Designing a minibinder for the cytochrome c domain-containing protein of Candidatus Jettenia ecosi

Target sequence: MNAKDLFEYHCVTCHGGDGKGTKRGQALKAPNLSDANWQASRKDEEILNSIINGKNKMPRWSDKLKEEEIQSLARYVRRLAPQKRP

Starting binder sequence: SNLFEYYSDEEAMRIAHAMVDTFEAILRREGRLSKEQRRLYMQSLNLLAMVAEESGDAPAAARYFEKARLMRELFSRSPNWREGYEAIINQ

The predicted pose of the binder on its target:
């Protein structure tokens, strides 16, 4: 299953289809994944670890998804960034 | 976009339960769901799991997350999904 489908299945409830966050996600303090400042402030390893271990109200995904699927999601999160940064 | 983006948790829960019931009836009858139906079904299971976890119902949250995992694996295979679905619900 590709990362877009996995994201649509499991992540959009809180992060939205564009990564900006839903009303529910914002109430749970989910970051705007499409924000250039947020993207620049995070190392690849930090995004990966957040998915693996969970963070704040985001559930741990290491026991729910295969390692390769989590890695694909981390890469997919990077694709939600604006193409050009200031 | 997310179907549940604009609903309160109570409304979203009610809709999620209705979606799960409706799409499982279609699976039992037809053995398949469209891509959009699978997306909505999975989002409904995920919402139920997350709301259960937030309300402190760890057993319910675990059941919804596990069901989502099993159904995701099922949907990764070629249709027809009827037999696989029946095996999942009969565990």
């Amino acid at each position: 299953m590709n990362a877009k489908d996995l994201f649509e299945y499991h992540c959009v409830t809180c992060h939205g289809g564009d990564g900006k966050g839903t009303k529910r996600g914002q109430a749970l303090k989910a970051p705007n994944l499409s924000d250039a400042n947020w993207q620049a402030s995070r190392k690849d390893e930090e995004i990966l670890n957040s998915i693996i271990n969970g963070k704040n109200k985001m559930p741990r995904w290491s026991d729910k998804l295969k390692e390769e699927e989590i890695q694909s999601l981390a890469r997919y999160v990077r694709r939600l960034a604006p193409q050009k940064r200031p | 976009s997310n179907l549940f983006e604009y609903y309160s948790d109570e409304e979203a829960m009610r809709i999620a339960h209705a979606m799960v019931d409706t799409f499982e009836a279609i699976l039992r009858r037809e053995g398949r769901l469209s891509k959009e139906q699978r997306r909505l079904y999975m989002q409904s299971l995920n919402l139920l799991a997350m709301v259960a976890e937030e309300s402190g119902d760890a057993p319910a949250a675990a059941r919804y997350f596990e069901k989502a995992r099993l159904m995701r694996e099922l949907f990764s295979r070629s249709p027809n999904w009827r037999e696989g679905y029946e095996a999942i619900i009969n565990q």

Every structure and binding outcome here comes from computation, and none from laboratory measurement.

Round 1. The starting binder is the first reference, and its Phe65, in helix 3, rests against the target's Pro59 and Lys64. What does the edit p.Phe65Arg do? Result: The variant is predicted to bind far worse. It has no reliable modelled placement on the target, so new contacts cannot be read. A flat, nonpolar ring probably suits the proline and the lysine's hydrocarbon stem, whereas arginine brings a positive charge near another.

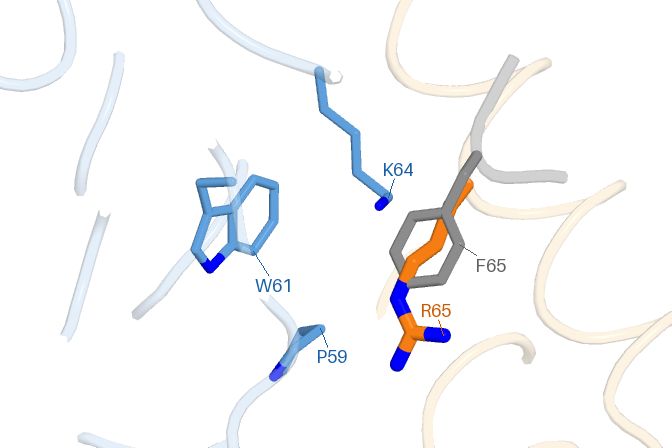
Close-up of p.Phe65Arg with target Pro59, Trp61 and Lys64, showing the old side chain in gray, the new one in orange and target residues in blue. Dashes in these pictures mark polar contacts in a single prediction; the text follows the consensus of the predictions, so the two can differ.

Round 2. Binder Glu5 lies in the N-terminal loop, against target Thr22. What happens when p.Glu5Arg reverses its charge? Result: Predicted binding is about the same, and the edit is not kept. Arg5 still meets Thr22, and its backbone hydrogen-bonds to that of target Lys23. Such a bond needs no particular side chain, and the charge here seems to matter little.

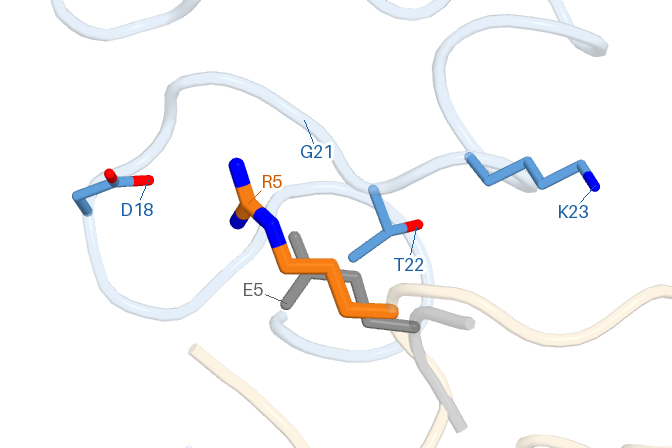
The p.Glu5Arg edit beside target Asp18, Gly21, Thr22 and Lys23.

Round 3. Ala68, in the binder's helix 3, only grazes target His10. How does adding a hydroxyl with p.Ala68Ser compare? Result: There is no appreciable change in predicted binding, so the reference stands. Ser68 is just as marginal a contact, probably too short to engage the ring. Binder Asn46 meanwhile trades its hydrogen bond to the His10 backbone for bonds to the His10 side chain and the backbone of target Tyr9.

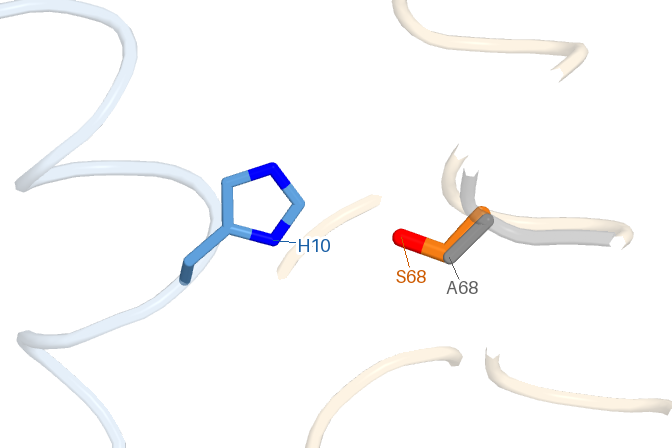
The p.Ala68Ser edit near target His10.

Round 4. In helix 2, binder Met42 leans on target Tyr9. What follows from p.Met42Asn? Result: This design is predicted to bind far worse, and the model cannot place it with confidence. Methionine's flexible, nonpolar chain can lie along an aromatic ring. Asparagine is shorter and polar, and likely leaves that surface poorly covered.

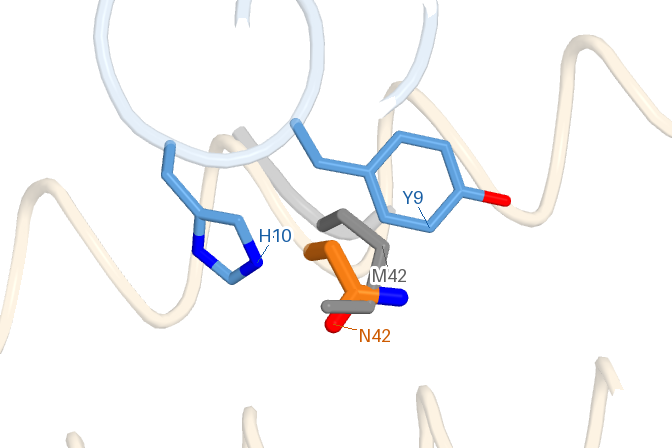
The p.Met42Asn edit with target Tyr9 and His10.

Round 5. Binder Asn46, also in helix 2, sits against target His10 and hydrogen-bonds to its backbone. How does p.Asn46Thr fare? Result: The edited binder is predicted to bind far better and becomes the reference. Thr46 stays against His10 and hydrogen-bonds to its side chain and to the backbone of target Tyr9. Asparagine formed similar bonds in round 3 without a gain, so the bonds alone are an incomplete explanation. Threonine's compact, branched side chain may hold the arrangement more firmly while adding a methyl group for packing.

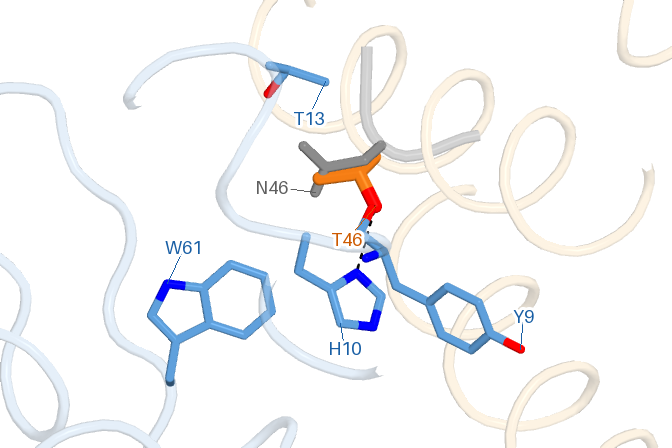
The p.Asn46Thr edit among target Tyr9, His10, Thr13 and Trp61.

Round 6. Binder Met42 still lies on target Tyr9 in the new reference. What does p.Met42Lys, with its long, charged side chain, do there? Result: Far worse binding is predicted, with no dependable binding geometry. Lysine has the reach that asparagine lacks, yet both fare badly. The position therefore seems to need nonpolar character as well as length.

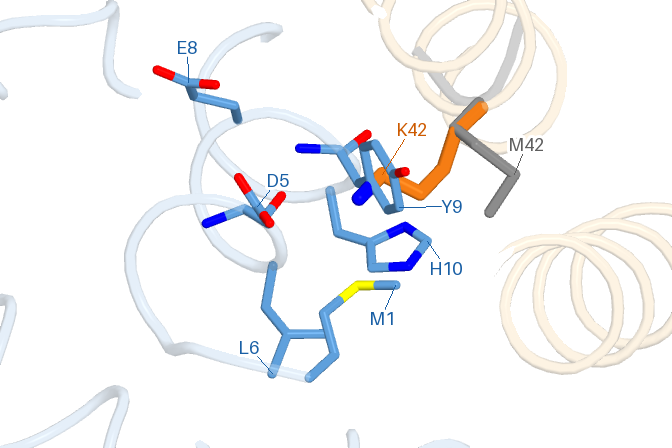
The p.Met42Lys variant laid onto the earlier design's pose, with target Met1, Asp5, Leu6, Glu8, Tyr9 and His10.

Round 7. Arg39, in the binder's helix 2, lies alongside target Glu8. Does p.Arg39Lys make a difference? Result: The two designs are predicted to bind about equally, and arginine stays. Lys39 keeps the contact with Glu8. Either long, positive side chain appears to suit this acidic neighbor.

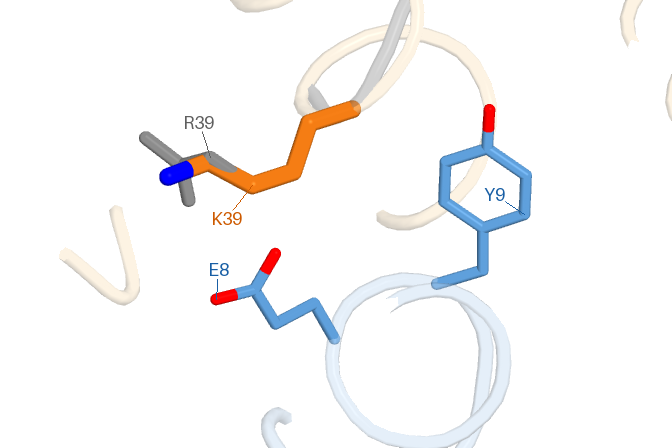
The p.Arg39Lys edit with target Glu8 and Tyr9.

Round 8. Phe4, in the binder's N-terminal loop, brushes target Thr13, while Leu47 in helix 2 rests on target Arg24. What comes of p.Phe4Met + p.Leu47Phe? Result: The pair is predicted to bind worse. Met4 makes no lasting contact with the target, and Phe47 lies against both Thr13 and Arg24. The larger ring may fit awkwardly, or the loop may miss its own phenylalanine, but the two effects cannot be separated.

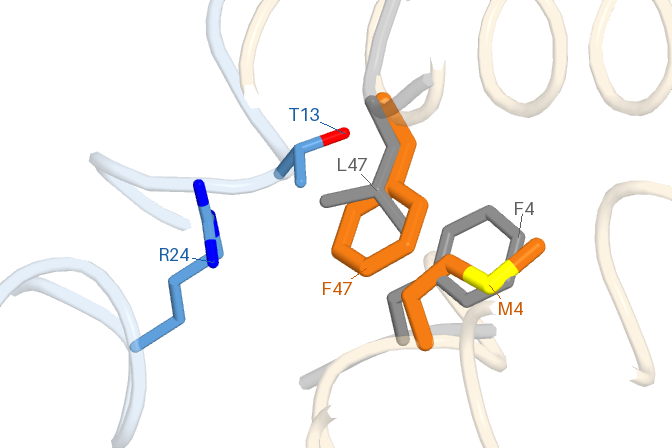
The p.Phe4Met + p.Leu47Phe edits with target Thr13 and Arg24.

Round 9. Binder Glu53, in helix 2, just reaches target Pro59. What is the effect of shortening it with p.Glu53Asp? Result: The prediction hardly moves, and the reference is retained. Asp53 keeps the negative charge but has no persistent contact with the target. The light touch on Pro59 seems to contribute little.

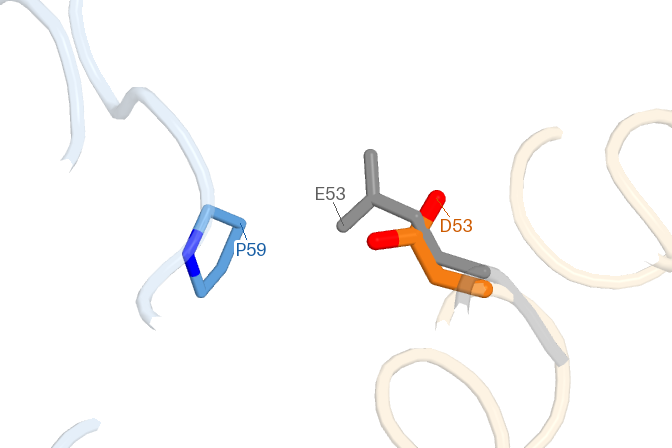
The p.Glu53Asp edit near target Pro59.

Round 10. Met50, in the binder's helix 2, nestles against target Pro59. How does p.Met50His compare? Result: With histidine, the design is predicted to bind worse. His50 still meets Pro59, so the list of partners does not explain the drop. A rigid, polar ring may simply cover this nonpolar spot less well than a pliable methionine.

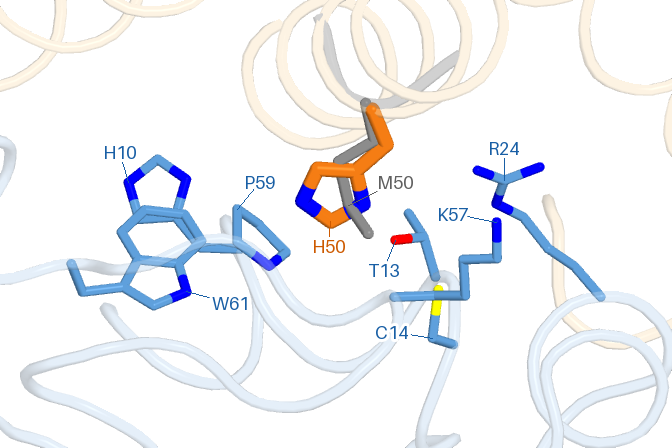
The p.Met50His edit with target His10, Thr13, Cys14, Arg24, Lys57, Pro59 and Trp61.

Round 11. Binder Phe65 covers target Pro59 and Lys64. What happens with p.Phe65Met, which is nonpolar but has no ring? Result: The model predicts worse binding, though the decline is smaller than with arginine in round 1. Met65 touches target Trp61 and Lys64 but loses Pro59. Together, the two variants suggest that nonpolar character helps and that a broad ring spans the patch best.

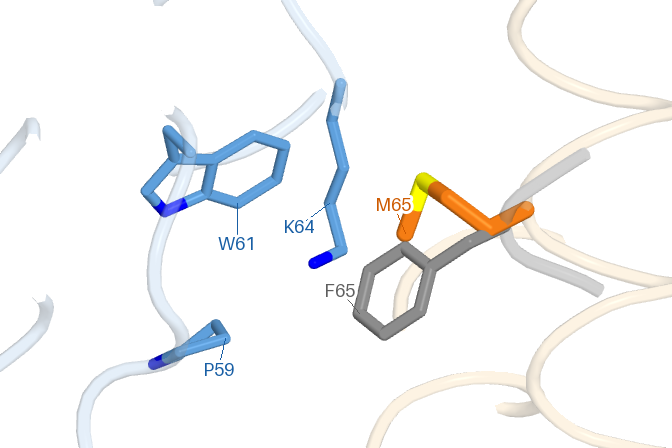
The p.Phe65Met edit with target Pro59, Trp61 and Lys64.

Round 12. Binder Gln43, in helix 2, hydrogen-bonds to the backbone of target Glu8 and lies against Tyr9 and Val12, while binder Ala68 skims target His10. What does p.Gln43Ala + p.Ala68His do? Result: The combination is predicted to bind far worse, and no trustworthy complex emerges. Alanine cannot supply glutamine's side-chain hydrogen bond or reach, and a histidine at 68 could crowd His10. Either edit, or both, may be responsible.

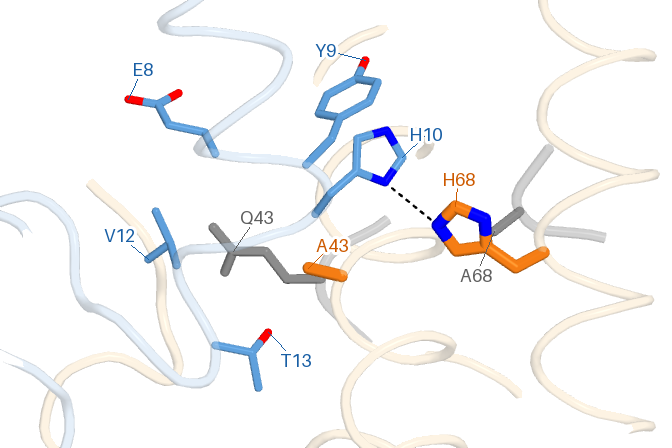
The p.Gln43Ala + p.Ala68His edits with target Glu8, Tyr9, His10, Val12 and Thr13.

Round 13. Binder Glu5 touches target Thr22 and bonds backbone to backbone with Lys23. Binder Arg72, in helix 3, lies on target Met1 and Tyr9 and hydrogen-bonds to His10 and the Lys64 backbone. How does p.Glu5Asp + p.Arg72Met fare? Result: Predicted binding is far worse. Asp5 still touches Thr22 and bonds to the Lys23 backbone. Met72 packs against target Met1, Leu6, Tyr9, His10 and Leu65, but arginine's hydrogen bonds are gone. Elsewhere in the binder, Leu47 gains target Thr13, Asn2 loses its hold on Val12, and Thr46 loses its bond to His10. Wider nonpolar contact may be poor compensation for the lost polar network, although neither edit is tested alone.

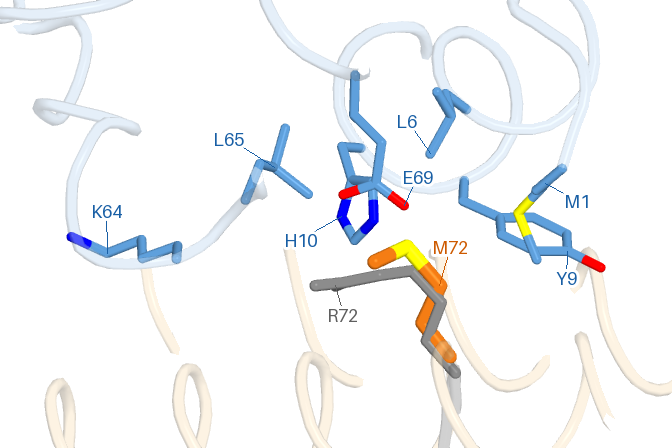
The p.Arg72Met edit with target Met1, Leu6, Tyr9, His10, Lys64, Leu65 and Glu69.

Round 14. Neither Ile26 in the binder's helix 1 nor the binder's own Pro59 in helix 3 makes lasting contact with the target. What follows from p.Ile26Arg + p.Pro59Glu? Result: This variant is predicted to bind better, and both edits pass into the reference. Arg26 and Glu59 also stay clear of the target, so direct contacts do not explain the gain. An effect on the binder's fold or surface is possible, and neither edit can be credited individually.

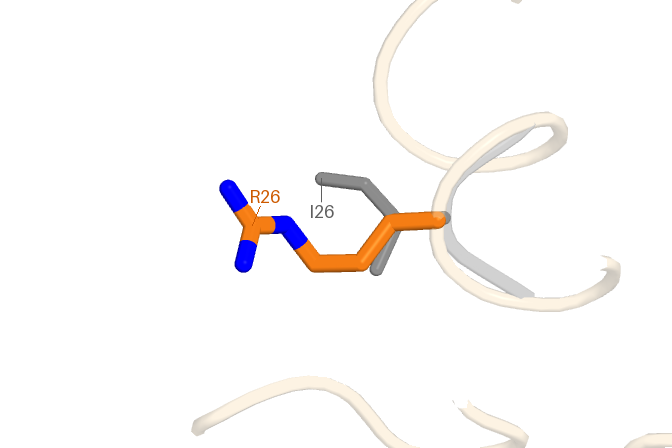
The p.Ile26Arg edit, with no target residue close enough to be drawn.

Round 15. Binder Gln43 bonds to the backbone of target Glu8 and rests on Tyr9 and Val12, and binder Leu47 now meets target Thr13 and Arg24. What happens when p.Gln43Asn + p.Leu47Gly shrinks both? Result: The design is predicted to bind far worse. Asn43 hydrogen-bonds to the Glu8 and Tyr9 backbones but loses glutamine's packing, and Gly47 scarcely reaches Thr13. Binder Asn2 no longer packs on Val12, while Glu5 and Thr46 lose their bonds to the Lys23 and Tyr9 backbones, respectively. The pair probably hollows out the interface, and glycine may also loosen helix 2.

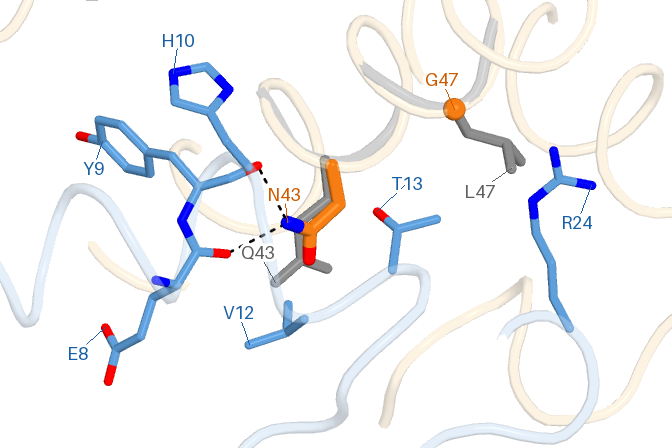
The p.Gln43Asn + p.Leu47Gly edits with target Glu8, Tyr9, His10, Val12, Thr13 and Arg24.

Round 16. Asp9, in the binder's helix 1, forms a salt bridge with target Arg24, and binder Leu47 lies against that arginine and Thr13. What is the outcome of p.Asp9Phe + p.Leu47His? Result: Far worse binding is expected. Phe9 makes only glancing contact with Arg24, while His47 packs against it and hydrogen-bonds to Thr13. Binder Glu5 loses its contacts with target Thr22 and Lys23. Removing a charge partner from Arg24 is a plausible cost, but its share cannot be distinguished from that of replacing leucine.

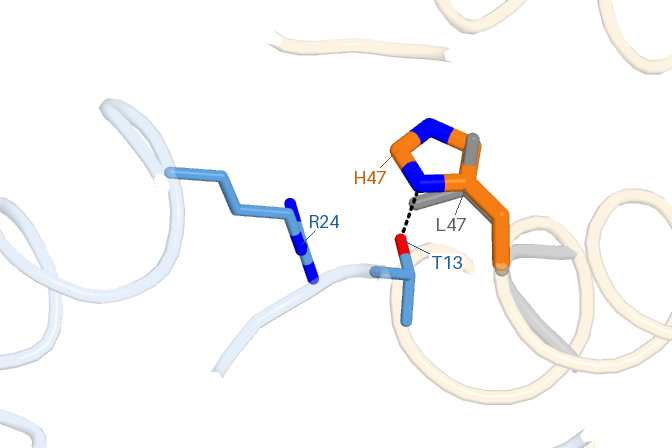
The p.Leu47His edit with target Thr13 and Arg24.

Round 17. Binder Glu5 adjoins target Thr22 and shares a backbone hydrogen bond with Lys23. What does removing its charge with p.Glu5Gln do? Result: Binding is predicted to stay about level, and the edit is not adopted. Gln5 preserves both contacts. With negative, positive and neutral residues performing similarly, this position probably works through its backbone and general shape.

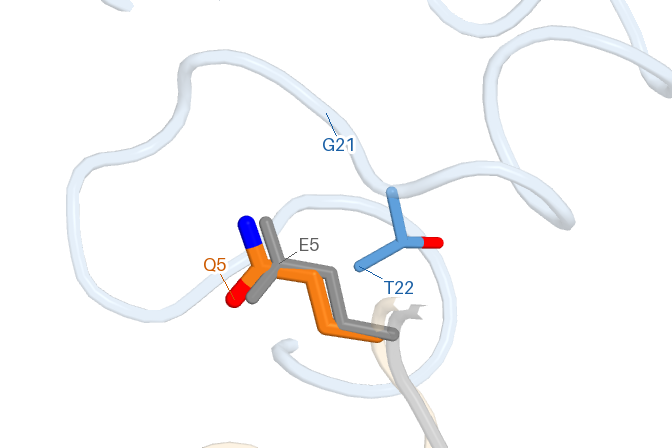
The p.Glu5Gln edit beside target Gly21 and Thr22.

Round 18. Binder Glu53 lightly touches target Pro59. How does p.Glu53Lys compare? Result: The lysine variant is predicted to bind worse, even though Lys53 packs more fully against Pro59. Since aspartate loses that contact at no evident cost, charge may matter more than packing here. Repulsion from the nearby target Lys57 is one possible cause.

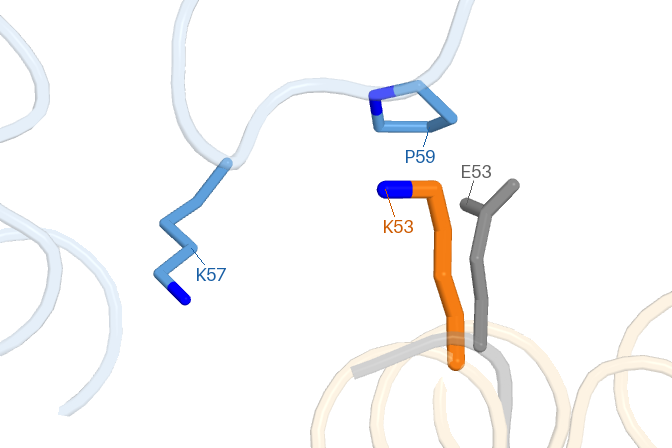
The p.Glu53Lys edit with target Lys57 and Pro59.

Round 19. Binder Leu47 rests on target Thr13 and Arg24, while Glu54, further along helix 2, forms a salt bridge with Arg24 and touches target Leu28. What comes of p.Leu47Glu + p.Glu54Tyr? Result: The pair is predicted to bind worse, leaving the reference unchanged. Glu47 takes over the salt bridge and hydrogen-bonds to Thr13, and Tyr54 lies against target Leu28 and Lys57. Binder Asn2 loses its packing on Val12, and Glu5 its backbone bond to Lys23. The relocated bridge may not make up for the lost leucine and the disturbed loop, though the edits are not separated.

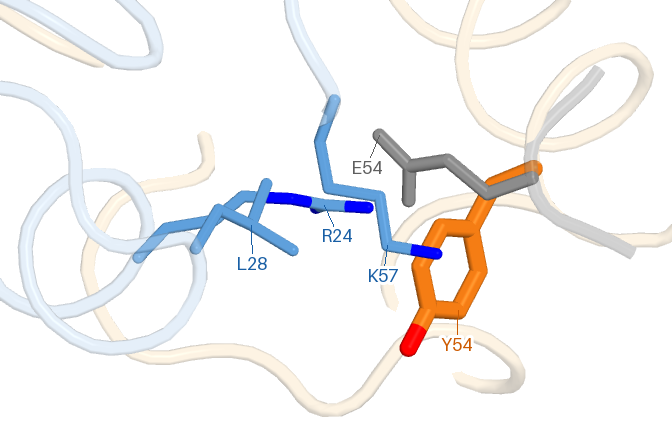
The p.Glu54Tyr edit with target Arg24, Leu28 and Lys57.

The best design overall is the reference from round 14, carrying p.Ile26Arg + p.Asn46Thr + p.Pro59Glu. It is predicted to bind far better than the starting binder, with a confidently modelled interface.

Final binder sequence: SNLFEYYSDEEAMRIAHAMVDTFEARLRREGRLSKEQRRLYMQSLTLLAMVAEESGDAEAAARYFEKARLMRELFSRSPNWREGYEAIINQ

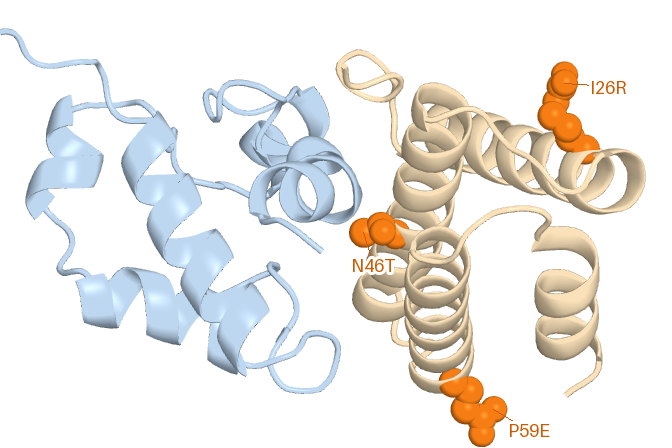
The whole final complex, with the target in pale blue, the binder in pale orange and side chains that differ from the start as orange spheres.

What does this target want from a binder? The predictions favor a close fit around target Tyr9 and His10, supplied mainly by the binder's helix 2. The clearest preferences are compact, hydrogen-bonding threonine at binder position 46 and nonpolar methionine at 42. Over target Pro59, they favor methionine at 50 and an aromatic ring at 65, which in the final design also covers target Trp61 and Lys64.

They also favor keeping binder Gln43 by target Glu8, Tyr9 and Val12, Arg72 bonded to target His10 and the Lys64 backbone, and Leu47 with the acidic Asp9 and Glu54 around target Arg24. That evidence is less direct, because these residues change only in paired edits. Binder Asn2, which holds target Val12, is never edited. Arg26 and Glu59 are favored as a pair, although they lie outside the interface.

There is latitude at binder position 5, and for lysine at 39, aspartate at 53 and serine at 68. The predictions argue against polar or charged residues at 42, histidine at 50, giving up the ring at 65, lysine at 53, and shrinking 43 and 47 together. Extra contacts alone are a poor guide, since several variants gain them and are still predicted to bind worse.